The target was a bacterial two-component transcriptional regulator of the winged helix family.

Target sequence: MARILIVDDEQRMLQLMKLYLTPYGHTCHLVDSAEKAIEIVKTVPIDIALLDVMMPEMDGWTLCENIRRIADFPIIMVTARNQMEDVVRGRTVGADDYVAKPIHEGELLGRIELLIGREKREQYTFHGLHYDAKGYDCSFDEQKILLTKTEFQLLGKLLASVNRILSREQLVRSLWSDDQSIEPRTIDSHMRHLREKLRRSGFPIDEYLETVRGVGYRLLEQTKDS

Starting minibinder sequence: GDEFKKEFEELLDQFKDYLDPDDELELQIFRHFLRRMEEIAASPEDGKIREKRYKQLYKQLEEVFEELLAENGRSRRRRRRRRRRR

The predicted pose of the binder on its target:
């Protein structure tokens, strides 16, 4: 069961997606504008969002960027066509996946379930890197990597959010107690140490961990040469 | 025993007469309800459970239909102009 935000200025599309998702136990929040979407994100717990690209006033790409400033749940972009430009732009603004119209029920459900299941994992395997959140264990090629608590939490957040840009503010907020005043620049120091430890283990972290200037960090599923 | 099945079928026929056959989204909504009706008919569930499911489908279709009728009252002229210009 997931709480799903659906944003589309076309009422017929909102109703169709609700009809597809509600029988599987999902709760749908339907909104027809970017402004209403932001309000929902601020006031209602959301597990995943479906954002239409083509909307009046604020397009879905811009809405995705604005949501990413305040939330890190998965986002699927709903596009008119599955084009290379949309794939590249989606990765830049922090979308987790995209689906082309016409929407097919099975495809939509499958993409939602994949992303929700990824967010709930306590264990990750990433190109030979093994991570166990419950056991506080990280290894590469069966060699243990000793990380500080903060480094371990940073890596866990990156692994849970593959291909998604995480801002320094998001990283600070997700790693520390709610009321602590933590400077975003401390993230850069911890990230640098994390990179060095992973590099020393033999894991090719520099091929996967991208620093997005002025925005934050992203762990890429595939290298640039893939 | 089949009272809500007949009521649902009648409402679905009204929706079929309402929908624009060139509107893919409205056709997908219609096909969704057809598929759900066929699934109930093929189910080994007893008639009491089937009747409850038809009642639920009726309410879902009624809600969708009402929402689409309300929206069309505000935007029906825009959609007709766009189609005729093309």
């Amino acid at each position: 069961m997931a709480r799903i935000l659906i944003v589309d200025d076309e009422q017929r599309m909102l109703q169709l997606m609700k009809l597809y998702l509600t029988p599987y136990g999902h709760t749908c929040h339907l909104v027809d504008s970017a402004e209403k979407a932001i309000e929902i994100v601020k006031t209602v717990p959301i597990d995943i969002a479906l954002l239409d690209v083509m909307m009046p006033e604020m397009d879905g790409w811009t809405l995705c960027e604005n949501i990413r400033r305040i939330a890190d749940f998965p986002i699927i972009m709903v596009t008119a066509r599955n084009q290379m430009e949309d794939v590249v732009r989606g990765r830049t603004v922090g979308a987790d996946d995209y689906v082309a119209k016409p929407i097919h029920e099975g495809e939509l459900l499958g993409r939602i379930e994949l992303l929700i299941g990824r967010e709930k994992r306590e264990q990750y395997t990433f190109h030979g890197l093994h991570y166990d959140a419950k056991g506080y264990d990280c290894s590469f090629d069966e060699q243990k990597i000793l990380l500080t608590k903060t480094e371990f939490q940073l890596l866990g957040k990156l692994l849970a959010s593959v291909n998604r840009i995480l801002s320094r503010e998001q990283l600070v907020r997700s790693l520390w107690s709610d009321d602590q005043s933590i400077e975003p620049r401390t993230i850069d120091s911890h990230m640098r140490h994390l990179r060095e430890k992973l590099r020393r283990s033999g894991f090719p972290i520099d091929e996967y961990l991208e620093t997005v200037r002025g925005v934050g960090y992203r762990l890429l599923e595939q290298t640039k040469d893939s | 025993g089949d009272e809500f099945k007949k009521e649902f079928e009648e409402l679905l026929d009204q929706f079929k007469d309402y929908l624009d056959p060139d509107d893919e989204l409205e056709l997908q909504i219609f096909r969704h309800f057809l598929r759900r009706m066929e699934e109930i008919a093929a189910s080994p569930e007893d008639g009491k459970i089937r009747e409850k499911r038809y009642k639920q489908l009726y309410k879902q279709l009624e809600e969708v239909f009402e929402e689409l009728l309300a929206e069309n009252g505000r935007s029906r002229r825009r959609r007709r102009r766009r189609r005729r210009r093309r």

All structures and outcomes described here were computed predictions, not experimental measurements.

## Mutant 1: L68R

Binder L68, in helix 3, lay against target Q11 and R12. The L68R variant's predicted engagement with the target faded, so the starting design stayed. The arginine touched only R12, and bringing two positive charges together was the likely cost.

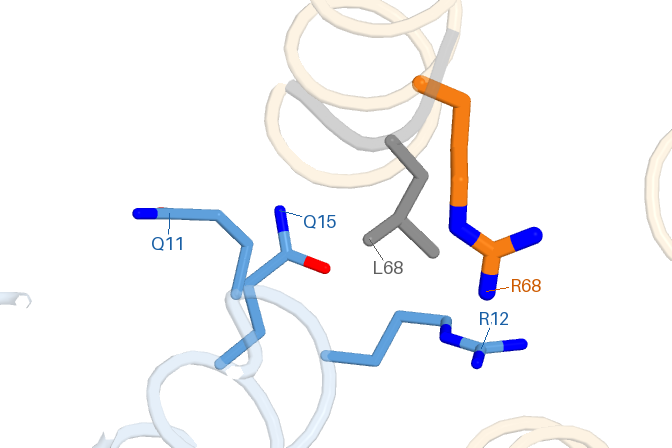
L68R beside target Q11, R12 and Q15, with the old side chain gray, the new one orange and target residues blue. These views use one predicted model apiece and draw its polar contacts as dashes; a bond that most other predictions lack is treated as absent in the text.

## Mutant 2: L25D and F33M

In binder helix 2, L25 touched target E10, R12 and M13, and F33 touched target L19. The double variant lost predicted affinity and was dropped. M33 still reached L19, whereas D25 lost M13 and placed its negative charge near E10. Repulsion and lost hydrophobic contact were plausible causes, though neither substitution was tested alone.

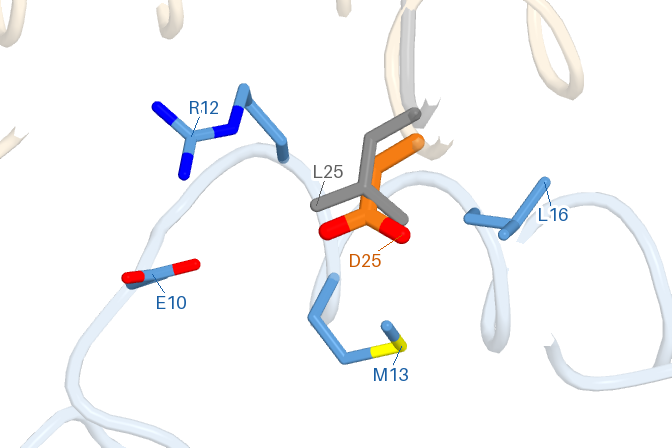
L25D with target E10, R12, M13 and L16.

## Mutant 3: I29M

Binder I29, in helix 2, rested on target L16 and L19. With I29M, predicted binding went down, and isoleucine was retained. Methionine kept both contacts and also reached target R12 and Q15. A compact, branched side chain may have fitted these leucines better than a long, flexible one.

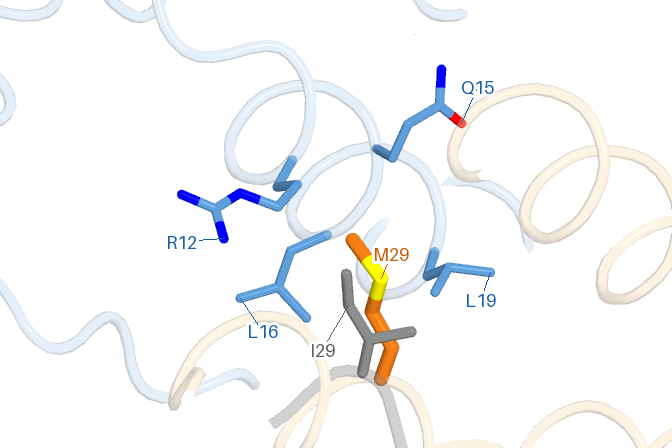
I29M with target R12, Q15, L16 and L19.

## Mutant 4: E67Y

Binder E67, in helix 3, lay along target Q11 and Q15. The E67Y change seemed to hurt modelled binding and was discarded. Tyrosine kept both contacts and added a hydrogen bond to Q11, so the contacts did not explain the loss. The ring may have been awkward to accommodate.

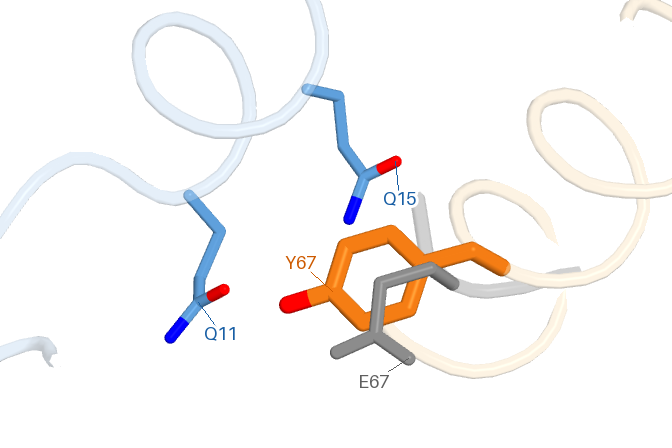
E67Y with target Q11 and Q15.

## Mutant 5: R36Y and R79L

Binder R36, in helix 2, formed a salt bridge with target E105, while R79 in helix 3 had no lasting target contact. Together, R36Y and R79L yielded a binder predicted to be about equivalent to the starting design, which stayed. Y36 gave up the salt bridge and touched target P23, and L79 found no partner. Either the bridge mattered little or its loss was offset.

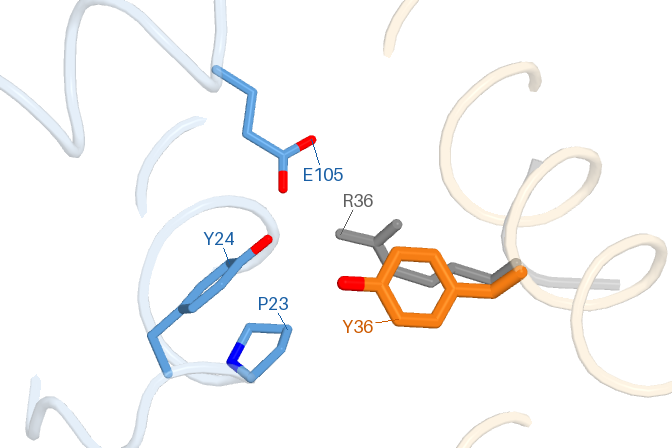
R36Y with target P23, Y24 and E105.

## Mutant 6: E67I

The change was E67I, at the binder's helix 3 glutamate that touched target Q11 and Q15. The predicted effect was a tighter hold, making this the best design so far. Isoleucine touched the same two glutamines. A modest nonpolar side chain may have suited their methylene groups better than charged glutamate or bulky tyrosine.

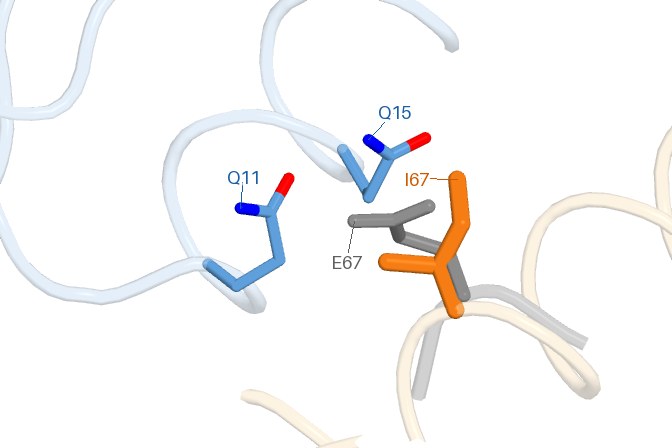
E67I with target Q11 and Q15.

## Mutant 7: L25V, L68V and R85A

In the best design so far, helix 2's L25 touched target R12 and M13. In binder helix 3, L68 touched target R12, and R85 made no consistent contact. The triple variant's predicted engagement intensified, and all three substitutions were carried forward.

V25 kept its contacts and added target L16, while V68 only grazed R12. Binder E71 now reached target E10 and hydrogen-bonded to the backbone of Q11 and R12. The smaller side chains may have let the helices settle closer, but no single substitution could be credited.

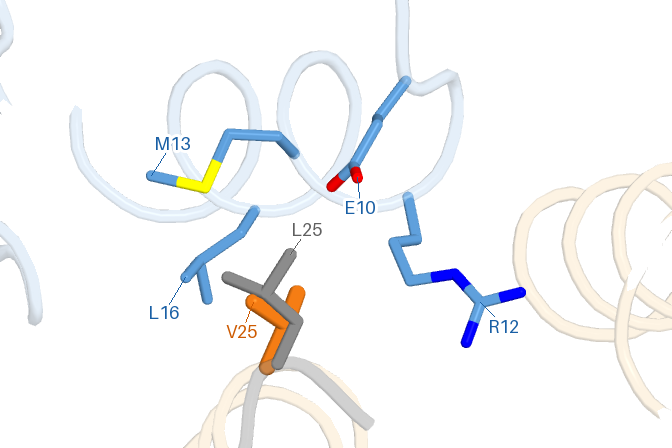
L25V with target E10, R12, M13 and L16.

## Mutant 8: H32W and I67N

Binder H32, in helix 2, touched target L19, and I67 in helix 3 touched target Q11 and Q15. The double variant roughly kept its predicted affinity and was not adopted. W32 spread across target L19, Y20 and P23, N67 retained both glutamines, and binder E63 gained a salt bridge to target K18. These additions may have balanced the loss of isoleucine, or both substitutions may have been neutral.

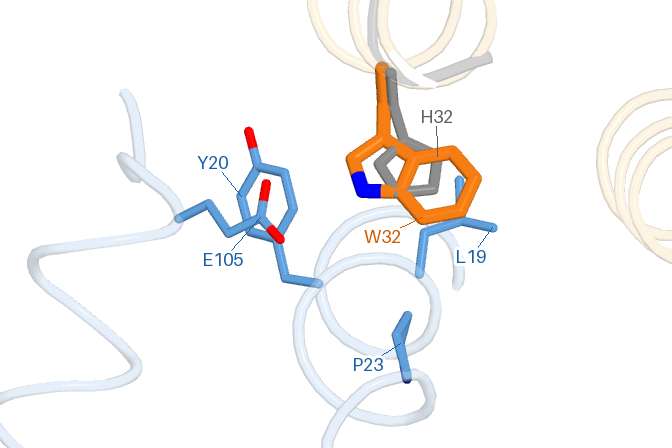
H32W with target L19, Y20, P23 and E105.

## Mutant 9: E24Q

Binder E24, at the start of helix 2, touched P102 in a target loop. With E24Q, predicted binding stayed about level, and glutamate was retained. Q24 had no persistent target contact, suggesting that touching P102 contributed little.

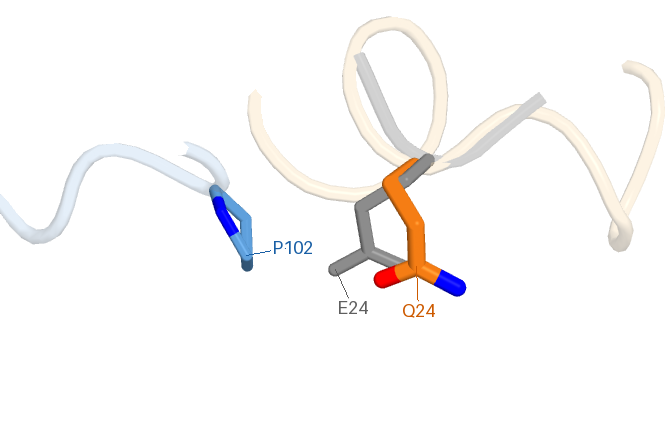
E24Q with target P102.

## Mutant 10: F30Y and H32Y

In binder helix 2, F30 had no regular target partner, and H32 touched target L19. The paired change seemed to help modelled binding, giving a new best design so far. Y30 remained off the interface, while Y32 lay against target L19 and Y20 and hydrogen-bonded to the L19 backbone. That combination of ring packing and a polar anchor made H32Y the likelier contributor, although this mutant did not isolate it. An unfavorable approach of binder R79 to target R12 also disappeared.

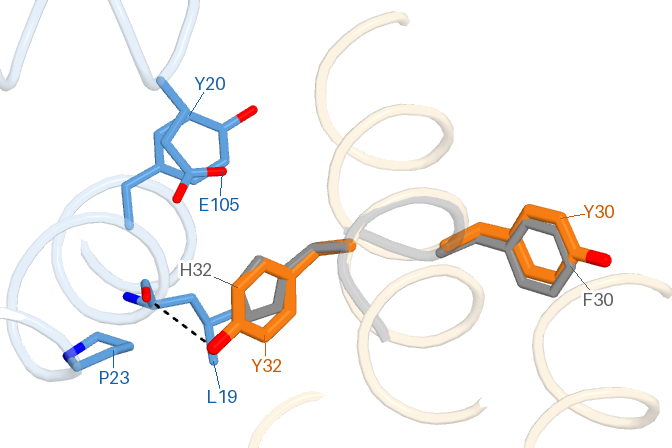
H32Y and F30Y with target L19, Y20, P23 and E105.

## Mutant 11: Q60K and E71H

In binder helix 3, Q60 only brushed target L19. Binder E71 touched target E10, Q11 and R12, with hydrogen bonds to the backbone of the latter two and a salt bridge to R12. Applying Q60K and E71H yielded a binder predicted to be looser, and neither was kept.

H71 merely touched R12, and K60 had no stable contact. Binder V25 also lost target M13 and L16, and binder V64 lost target Q15. Removing the carboxylate probably released an anchor at the start of the target helix, though Q60K could have contributed.

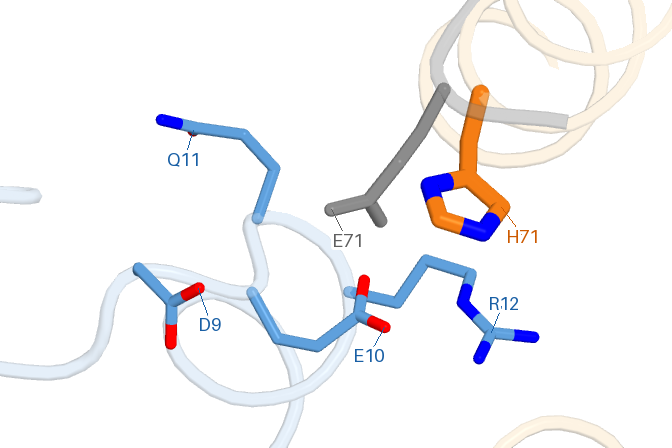
E71H with target D9, E10, Q11 and R12.

## Mutant 12: E24Q, L27M and I29L

These changes all fell in binder helix 2, where E24 touched target P102, L27 lacked a steady partner, and I29 touched target L16. The predicted effect was a looser hold, so the set was dropped.

Q24 and L29 kept those partners, and M27 gained none. Elsewhere, binder V25 lost target L16, binder V64 lost target Q15, and binder N72 lost a hydrogen bond to target R12. Since E24Q alone had been neutral, leucine's different shape at position 29 may have shifted the helices, but L27M could not be excluded.

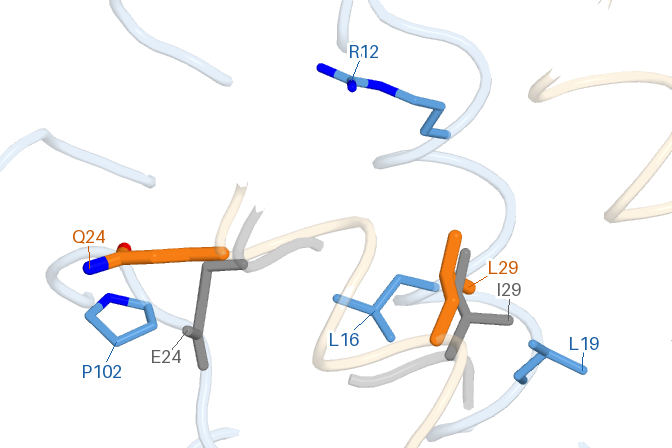
I29L and E24Q with target R12, L16, L19 and P102.

## Mutant 13: Y54F

Binder Y54, in helix 3, made no sustained contact with the target. The Y54F variant's predicted engagement remained about steady, and tyrosine stayed. F54 was also away from the interface, so the hydroxyl probably mattered little. A salt bridge from binder R36 to target E105 reappeared without evident benefit.

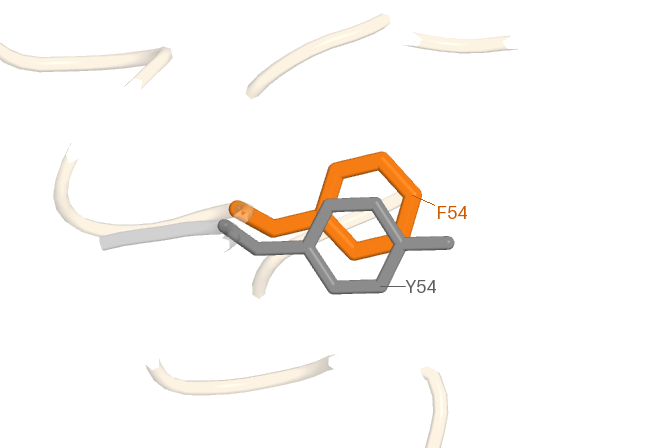
Y54F, with no target residue near enough to be drawn.

## Mutant 14: I29D

Binder I29, in helix 2, sat against target L16. The I29D variant suffered a large loss of predicted affinity and was rejected. It could not be placed reliably on the target, leaving its contacts unknown. Burying a charge against leucine was the likely problem, at a position where even methionine had fared worse than isoleucine.

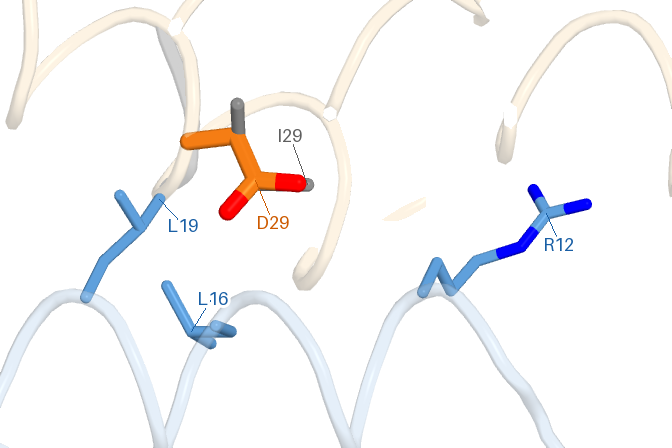
I29D, laid onto the earlier design's pose, with target R12, L16 and L19.

## Mutant 15: Y32M

Binder Y32, in helix 2, touched target L19 and Y20 and hydrogen-bonded to the L19 backbone. With Y32M, predicted binding went down sharply, so tyrosine was retained. Methionine touched both residues but lacked the hydrogen bond. Binder R36 picked up a bond to that backbone and a salt bridge to target E105 without rescuing the design. Tyrosine's advantage probably came from combining a rigid ring with a well-placed hydroxyl.

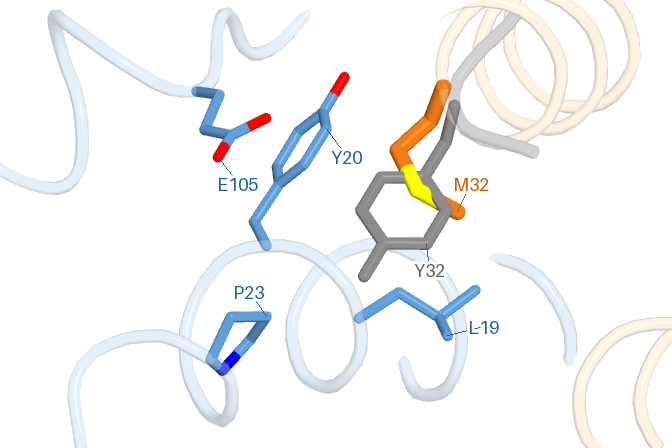
Y32M with target L19, Y20, P23 and E105.

## The best design and the target's preferences

Mutant 10 was the best overall, with predicted binding far better than that of the starting design. It carried L25V, F30Y, H32Y, E67I, L68V and R85A.

Final sequence: GDEFKKEFEELLDQFKDYLDPDDEVELQIYRYFLRRMEEIAASPEDGKIREKRYKQLYKQLEEVFEIVLAENGRSRRRRRRRRRAR

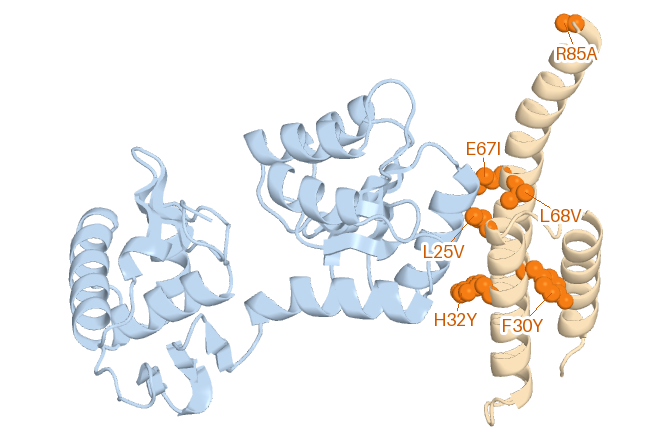
The final complex, with the target pale blue, the binder pale orange and side chains that differ from the start as orange spheres.

The predictions favored covering the target's M13, L16, L19 and Y20 patch with binder helix 2. That meant a small hydrophobic residue at 25, isoleucine at 29 and tyrosine at 32, with the clearest evidence at the latter two. Binder F33 also touched target L19, binder Q28 hydrogen-bonded to target Y20 and the I103 backbone, and binder R35 paired with target E105, though none of these was tested alone.

On binder helix 3, the predictions favored isoleucine at 67 against target Q11 and Q15. From combined substitutions, they also pointed to valine at 68 and to glutamate at 71, which gripped the target backbone and joined binder D23 and E26 in surrounding target R12 with negative charge.

The choices to avoid, by these predictions, were arginine at binder position 68, aspartate or methionine at 29, methionine at 32 and tyrosine at 67. Aspartate at 25, leucine at 29 and histidine at 71 were also suspect. Matching shape and charge appeared to matter more than reaching additional target residues.